The target, an anti-anti-sigma factor from Vibrionaceae (possibly just one domain of it): MDCLLGESLEISTVMDAKIQYAEWLKQSSLLRVNASQVSKVDTAGVQLLASLFVSAKQLNVAIELSESSAVLTEAFVTLGLTSVFNDETDG

The starting binder, an antibody Fv: VH: EVQLVESGGGLVKPGGSLKLSCTASGFIMEIYSMSWVRQTPEKRLEWVAFISYNGGKTYYPDTVKGRFTISRDNAENTLYLQMSSLKSEDTAIYYCARNKLRHLEYWGLGTTLTVSS VL: DIQMTQSPSSLSASLGGRVTITCKASQDVTHRFAWYQHKPGKGPRLLIHYTYYPEPGIPSRFSGSGSGRDYSFSISNLEPEDVATYYCLQGGNHQSFGAGTKLELK

A model of the two together, with the target as the first chain:
Amino acid sequence: MDCLLGESLEISTVMDAKIQYAEWLKQSSLLRVNASQVSKVDTAGVQLLASLFVSAKQLNVAIELSESSAVLTEAFVTLGLTSVFNDETDG
Amino acid sequence: EVQLVESGGGLVKPGGSLKLSCTASGFIMEIYSMSWVRQTPEKRLEWVAFISYNGGKTYYPDTVKGRFTISRDNAENTLYLQMSSLKSEDTAIYYCARNKLRHLEYWGLGTTLTVSS
Amino acid sequence: DIQMTQSPSSLSASLGGRVTITCKASQDVTHRFAWYQHKPGKGPRLLIHYTYYPEPGIPSRFSGSGSGRDYSFSISNLEPEDVATYYCLQGGNHQSFGAGTKLELK
């Protein structure tokens, strides 16, 4: 399932994103999250995206970040979330 | 553009040592796990080493465990494979590759190791 | 370690035809399965990952399927550039490859 993120991952979009992420987590197929268009982030937006990946792993829903943007990548590295967005849960 | 360039291959006698390098460009290596894979003269592909994004985990198959050491320098965007106690069976083309969802997304062109008397 | 049985070891098919390559893993790999194309003088090219998903730029005539231990890869409408060796990869435990399938055109 291809999951294209919008341009903004910020507090203003978090409530709509939360609803969308909950619907994605009902899938049994691989969630291919594409963040190539993400140009604006804040801590709330990035942390909600991280919670999607954590929830998917807990529910045994396969998930990957298929593409990212420089803005999003810098943000999750700065926040110490690199391990959340890679697939190294069992090493 | 994602690129992986291996270097350091050559001719080595049995029992010798060699260190391979792989320089990454077009991406931030520190957010990706990396692997080394070799192609034998019989055209078989064999995974030989894995290292996590921060170097905290490494894995090897039994065929090379104790002889090969994978390492990384994220500041230099470089992956290494230190090989020792080399055998003729280690003769191969060695590729570095970027991992994603436990598959090998991008590969280099390879560097050739020949172990011969 | 997970053993991989890739079949056939070689095949020959006509331009415009269809071929299917299979791999059987010794254990369930839960869709962690990929297919690679390898041509001499180049690095392997990822075609399909996680059983079904083609990589960017891969033609739709390449497809994958399977579950559990049994996985298949098909090429339809064969073209001259498809002459290569094809490998399966499992990523469920220590990664391992099939022995390869050499594809030739008649």

The site on the target spans a helical patch (Thr73, Phe76, Val77, Thr82, Ser83), strand residues (Met1, Arg32, Ile63 to Leu65) with their adjoining loops (Ser29, Leu30, Ala62, Ser66), and an acidic tail from Asn86 to Gly91. Binder residues are always marked heavy or light, and unmarked residues are the target's. Numbering runs sequentially along each chain and follows no antibody scheme. All structures and changes in binding here are computed, not measured.

Each step makes one or more replacements in the parent sequence, the best design up to that point.

Step 1 changes light histidine 49 to tryptophan. The histidine, a framework residue, hydrogen-bonds to the target's Glu64. The variant ranks lower and is dropped. It cannot be placed reliably on the target, so its contacts are unknown, but the larger ring probably fits poorly where histidine makes a polar contact.

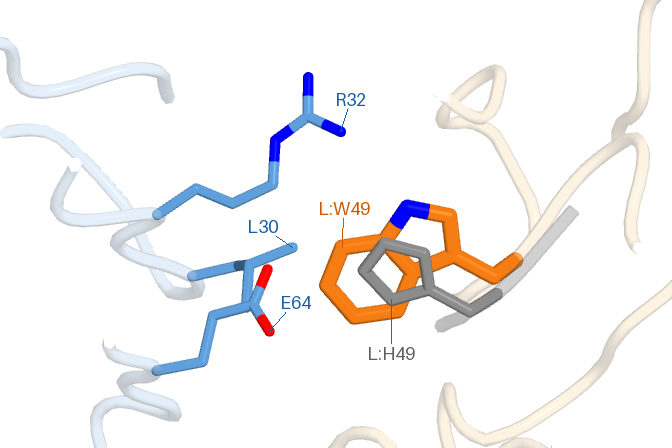
Light histidine 49 to tryptophan, with the old side chain in gray, the new one in orange, and target Leu30, Arg32 and Glu64 in blue. These views use one predicted model apiece and draw its polar contacts as dashes; the discussion ignores those that don't recur across predictions.

Step 2 combines heavy glutamate 30 to tyrosine, in CDR-H1, with light histidine 94 to glycine, in CDR-L3. The glutamate grazes Val77 and Thr82, while the histidine has no lasting contact. The pair is predicted to boost binding, and both enter the parent sequence. Heavy Tyr30 rests against Val77, light Gly94 brushes Asp90 and Gly91, and heavy Arg102 gains contact with Thr89. An aromatic ring plausibly suits the nonpolar valine better than a carboxylate does, although neither replacement is tested alone.

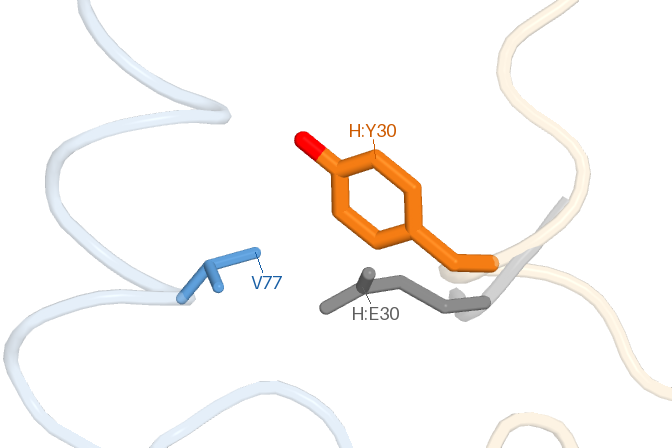
Heavy glutamate 30 to tyrosine, with target Val77.

Step 3 makes two replacements in CDR-L2, light tyrosine 50 to phenylalanine and light tyrosine 53 to phenylalanine. The first tyrosine lies against Leu30 and Ala62; the second lies against Leu30 and Arg32 and hydrogen-bonds to the Met1 backbone. This design is predicted to bind more weakly, so the parent sequence stands. No dependable model of the complex emerges. Only the two hydroxyls are removed, which suggests that at least one of them matters.

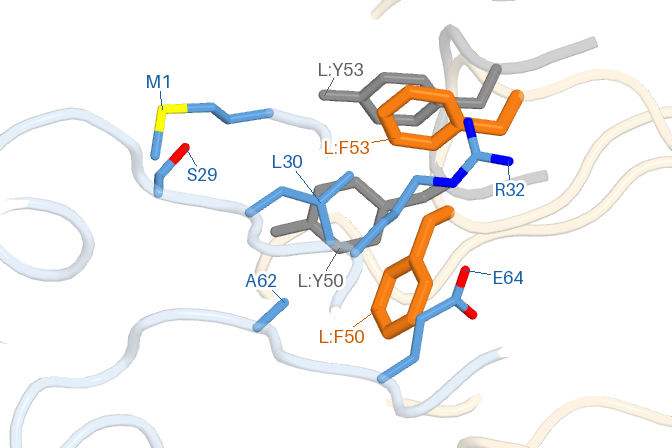
Light tyrosines 50 and 53 to phenylalanine, with target Met1, Leu30, Arg32 and Ala62 among the residues shown.

Step 4 changes heavy isoleucine 28 to proline and heavy serine 33 to asparagine in CDR-H1, along with heavy serine 52 to arginine in CDR-H2. The isoleucine makes no consistent contact. Both serines skim Glu88, and heavy Ser33 also skims Asn86. The result ranks higher and becomes the parent sequence.

Heavy Arg52 forms a salt bridge with Asp87, heavy Asn33 lightly touches Asn86 and Asp87, and heavy Pro28 just reaches Thr73. The binder also shifts on the target: heavy Leu101 trades Leu30 for Glu88, heavy Tyr53 leaves Glu88, and heavy Arg102 leaves Thr89. A positive charge beside the acidic tail is a reasonable explanation, but its effect cannot be separated from the other replacements or the shift.

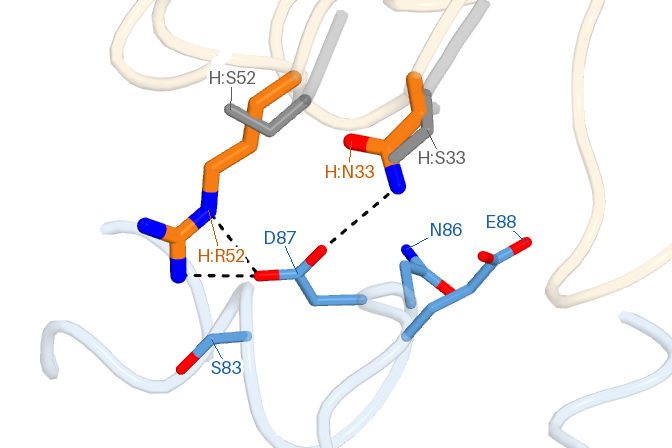
Heavy serine 52 to arginine and heavy serine 33 to asparagine, with target Ser83, Asn86, Asp87 and Glu88.

Step 5 takes light tyrosine 50 to phenylalanine on its own, at the contact with Leu30 and Ala62. The replacement is predicted to diminish binding and is not kept. The ring retains both partners and adds Ser29. Along the tail, heavy Asn33, Trp47 and Phe50 gain contacts while heavy Leu101 loses Glu88. The hydroxyl appears to be useful, though the contacts do not show why.

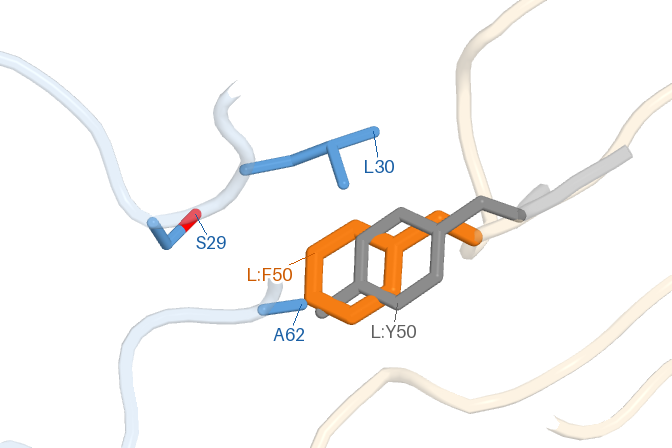
Light tyrosine 50 to phenylalanine, beside target Ser29, Leu30 and Ala62.

Step 6 changes heavy tyrosine 32 to phenylalanine, at a CDR-H1 position with no stable hold on the target. Predicted binding is about the same, and the parent sequence keeps its tyrosine. The phenylalanine is equally uninvolved, although heavy Tyr59 picks up Gly91 and heavy Arg102 picks up Thr89. This hydroxyl probably has little to do at the interface.

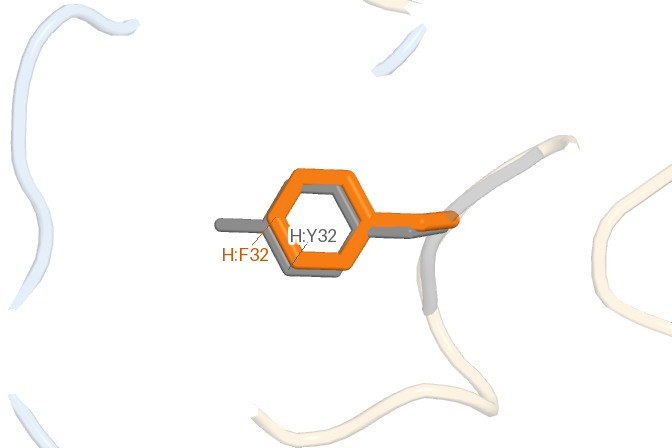
Heavy tyrosine 32 to phenylalanine, with no target residue near enough to draw.

In step 7 the replacement is light tyrosine 53 to tryptophan. The tyrosine covers Leu30 and Arg32 and bonds to the Met1 backbone. The variant ranks about level with the parent sequence, which is retained. Tryptophan lies against all three residues without the hydrogen bond, heavy Lys100 gains contact with Glu64, and the backbone of light Pro54 bonds to Arg32. An aromatic face seems to count for more here than that particular bond, though the new contacts may be compensating.

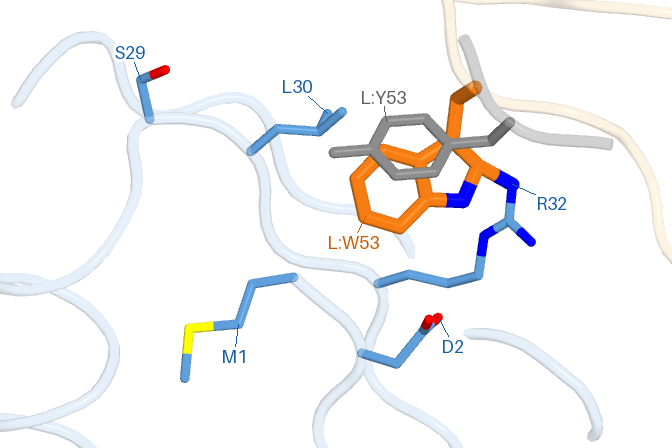
Light tyrosine 53 to tryptophan, among target Met1, Asp2, Ser29, Leu30 and Arg32.

Step 8 changes heavy asparagine 33 to glycine. The asparagine has only glancing contact with Asn86 and Asp87. Weaker binding is predicted, and the asparagine stays. Glycine has no regular contact with the target, heavy Leu101 loses Glu88, and heavy Tyr59 gains Gly91. Removing the side chain may leave a gap by the tail or make CDR-H1 too flexible.

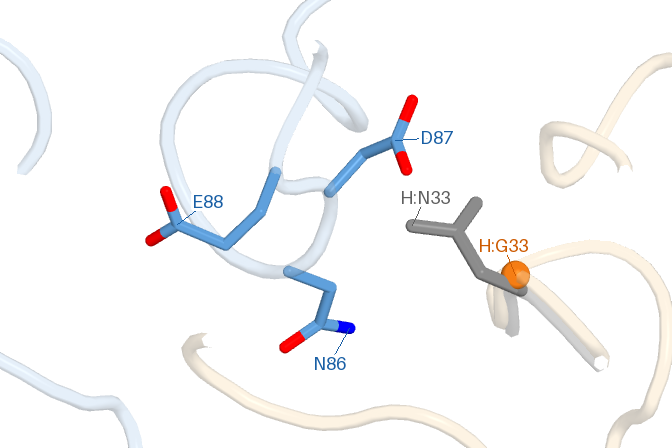
Heavy asparagine 33 to glycine, near target Asn86, Asp87 and Glu88.

Step 9 brings together heavy isoleucine 31 to threonine (CDR-H1), light arginine 32 to tryptophan (CDR-L1) and light glutamate 55 to lysine (CDR-L2). The isoleucine nestles against Thr73, Phe76 and Thr82, whereas neither light residue has a persistent contact. The design ranks far lower and is discarded.

Heavy Thr31 leaves the helical patch and only grazes Asn86. Light Trp32 meets Ala62, and light Lys55 finds no partner. Heavy Asn33 bonds to the Asp87 backbone and heavy Arg52 gains a salt bridge to Glu88, but heavy Leu101 loses Glu88 and light His49 loses its bond to Glu64. Lost hydrophobic packing on the helical patch is a likely cause, though any of the three replacements could contribute.

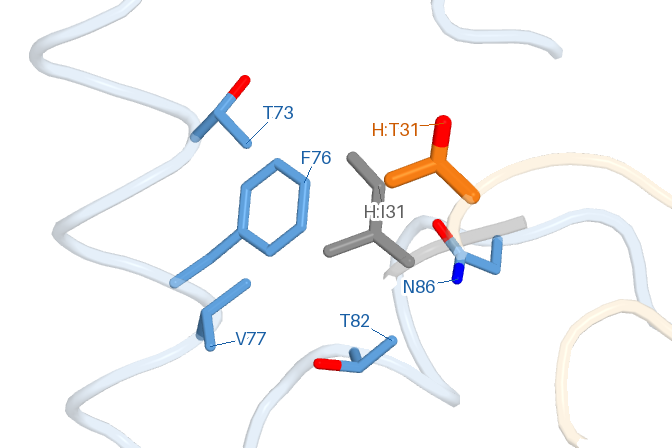
Heavy isoleucine 31 to threonine, with target Thr73, Phe76, Val77, Thr82 and Asn86.

Step 10 changes heavy lysine 100 to histidine, light tyrosine 50 to valine and light tyrosine 53 to glutamate. The lysine, in CDR-H3, hydrogen-bonds to the backbone of Leu65 and Ser66. The tyrosines share Leu30 and between them reach Ala62, Arg32 and Met1. The combination is predicted to diminish binding sharply, and none of it is carried forward. Its position on the target is too uncertain to read contacts from. Histidine probably lacks lysine's reach, and two rings are stripped from around Leu30, but the share of each is unknown.

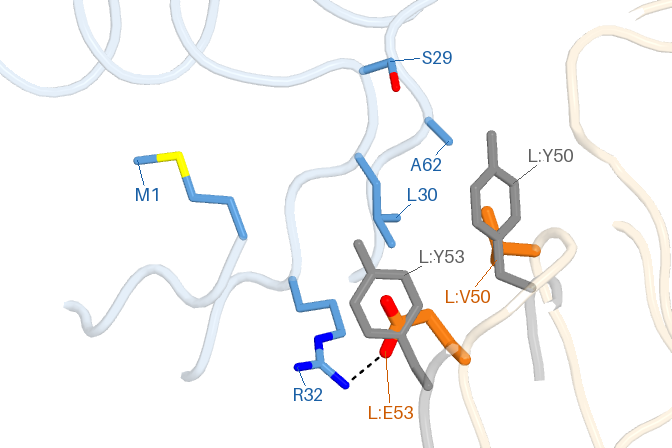
Light tyrosine 53 to glutamate and light tyrosine 50 to valine, with target Met1, Ser29, Leu30, Arg32 and Ala62.

Step 11 is a single replacement, heavy isoleucine 31 to leucine, at the contact with Thr73, Phe76 and Thr82. The variant is predicted to bind far more weakly, and isoleucine remains. No trustworthy bound arrangement is found. Leucine matches isoleucine in size and is similarly hydrophobic, but branches one carbon farther out, so the patch appears to select for shape. The threonine in step 9 has isoleucine's branch point but is smaller and polar, hinting that nonpolar bulk matters too.

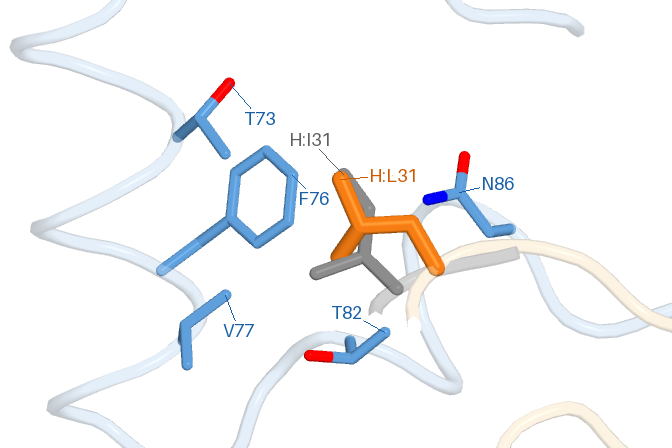
Heavy isoleucine 31 to leucine, with target Thr73, Phe76, Val77, Thr82 and Asn86.

Step 12 changes light tyrosine 52 to glutamate, at a CDR-L2 position without sustained target contact. Tighter binding is predicted, and the glutamate joins the parent sequence. It does not engage the target either, and neighboring light Tyr53 loses its bond to the Met1 backbone. The contacts do not explain the gain, but as in step 7, that bond looks dispensable.

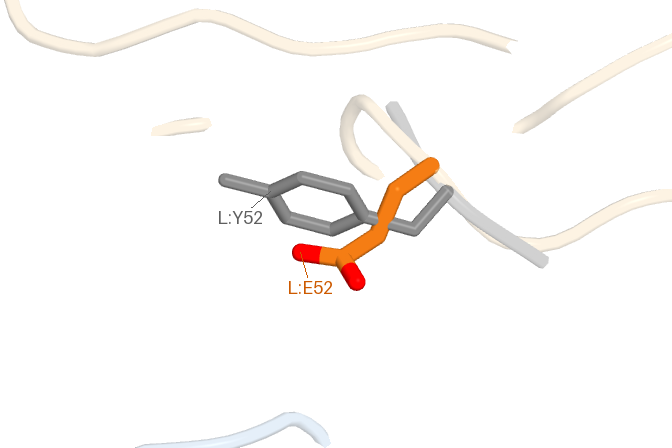
Light tyrosine 52 to glutamate, with no target residue within drawing range.

Step 13 takes light tyrosine 50 to aspartate, where the ring sits on Leu30 and Ala62. This ranks much lower, leaving the parent sequence unchanged. The aspartate holds neither partner, and light His49 loses its bond to Glu64. Heavy Tyr53 gains Asp87, and light Arg32 forms a salt bridge with Glu88. A short, charged side chain is probably a poor match for this nonpolar spot and may also repel Glu64. Taken with the smaller loss for phenylalanine, this suggests that both ring and hydroxyl contribute.

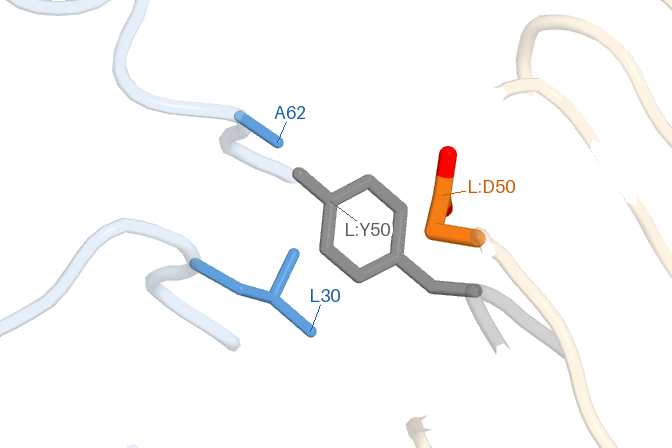
Light tyrosine 50 to aspartate, with target Leu30 and Ala62.

Step 14 changes light arginine 32 to tyrosine. In the current parent sequence, the arginine just brushes Ala62. The replacement is predicted to boost binding and is adopted. Tyrosine touches Ala62 just as faintly, but heavy Leu101 regains Leu30 and light His49 now packs against Glu64. The benefit may be indirect, with the ring helping its neighbors settle onto the target.

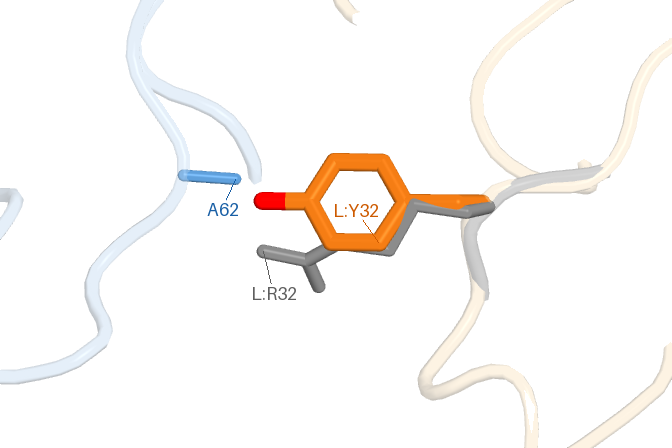
Light arginine 32 to tyrosine, next to target Ala62.

In step 15 the replacement is light valine 29 to leucine, in CDR-L1, where the valine has no steady partner on the target. The variant ranks lower and is set aside. Leucine has no partner either, yet both contacts gained in step 14 disappear. Light Tyr53 leaves target Arg32 and bonds to Ser29, while the light Pro54 backbone bonds to that arginine. The larger side chain may be nudging the surrounding loops out of position.

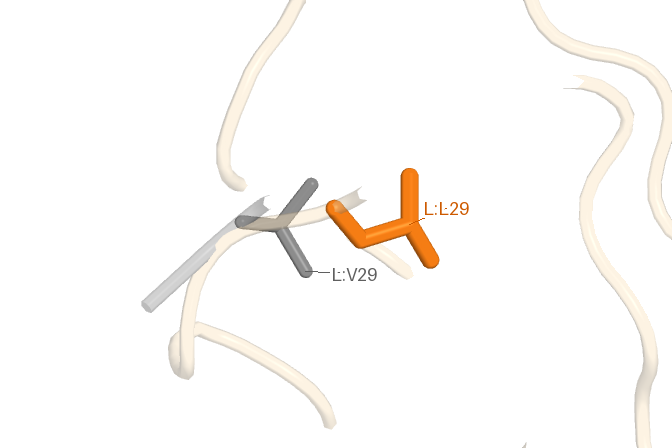
Light valine 29 to leucine, with no target residue close enough to show.

Step 16 changes heavy tyrosine 53 to arginine. This CDR-H2 tyrosine leans on Thr82 and Ser83. The design is predicted to bind much more weakly, so the tyrosine is kept. Arginine holds only Thr82, and heavy Ile31 loses Phe76, although heavy Phe50 gains Gly91. The flat ring likely both covers the helix and helps seat heavy Ile31, which a flexible, charged side chain does less well.

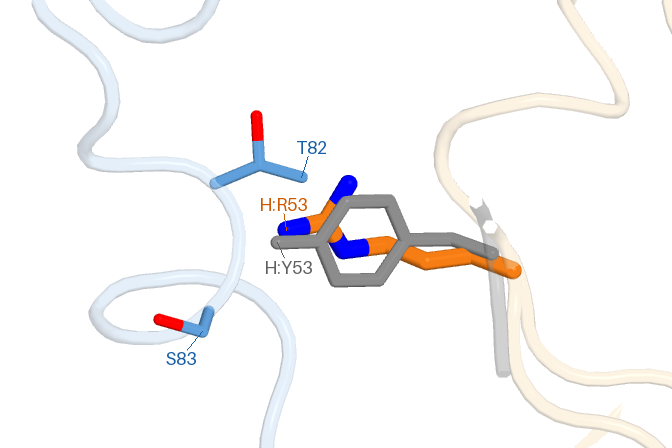
Heavy tyrosine 53 to arginine, with target Thr82 and Ser83.

The best design overall is the parent sequence left by step 14: VH: EVQLVESGGGLVKPGGSLKLSCTASGFPMYIYNMSWVRQTPEKRLEWVAFIRYNGGKTYYPDTVKGRFTISRDNAENTLYLQMSSLKSEDTAIYYCARNKLRHLEYWGLGTTLTVSS VL: DIQMTQSPSSLSASLGGRVTITCKASQDVTHYFAWYQHKPGKGPRLLIHYTEYPEPGIPSRFSGSGSGRDYSFSISNLEPEDVATYYCLQGGNGQSFGAGTKLELK

It carries heavy Pro28, Tyr30, Asn33 and Arg52, and light Tyr32, Glu52 and Gly94. It ranks far higher than the starting binder, and its interface is predicted with moderate confidence.

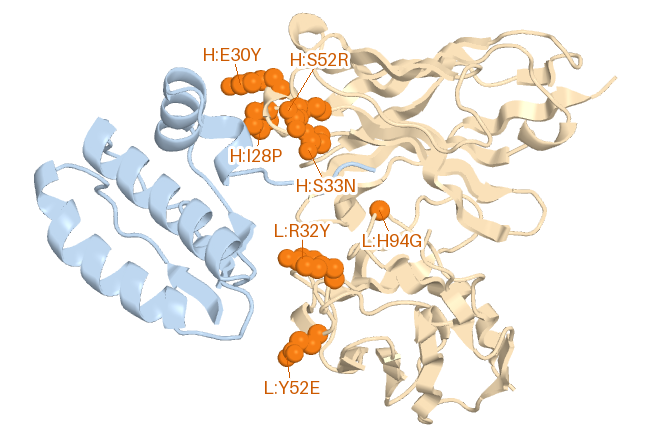
The whole final complex, with the target in pale blue, the binder in pale orange, and side chains that differ from the start as orange spheres.

On the helical patch, the predictions favor closely fitted nonpolar and aromatic side chains: heavy Ile31 against Thr73, Phe76 and Thr82, and heavy Tyr53 against Thr82 and Ser83. Heavy Tyr30, introduced as one of a pair, extends the cover to Val77. Around Leu30 they favor tyrosine at light 50 and an aromatic ring, tyrosine or tryptophan, at light 53. The nearby strand appears to want hydrogen-bonding partners, with light His49 at Glu64 and heavy Lys100 at the backbone of Leu65 and Ser66.

The acidic tail seems to suit basic residues. In the final model heavy Lys57 pairs with Asp90 and heavy Arg102 bonds to Thr89, while heavy Trp47 and Tyr59 cover Gly91 and the heavy Leu101 backbone bonds to Glu88. Tail contacts come and go, however, and the heavy Arg52 salt bridge is absent from that model, so they are a less certain guide. At the margins, the predictions prefer light Tyr32 and light Glu52 despite little or no direct contact.

The predictions argue against putting a charge in place of the rings at light 50 or heavy 53, adding bulk at light 49 or light 29, and using glycine at heavy 33. They also disfavor two replacements that look conservative: phenylalanine at light 50 and, far more strongly, leucine at heavy 31.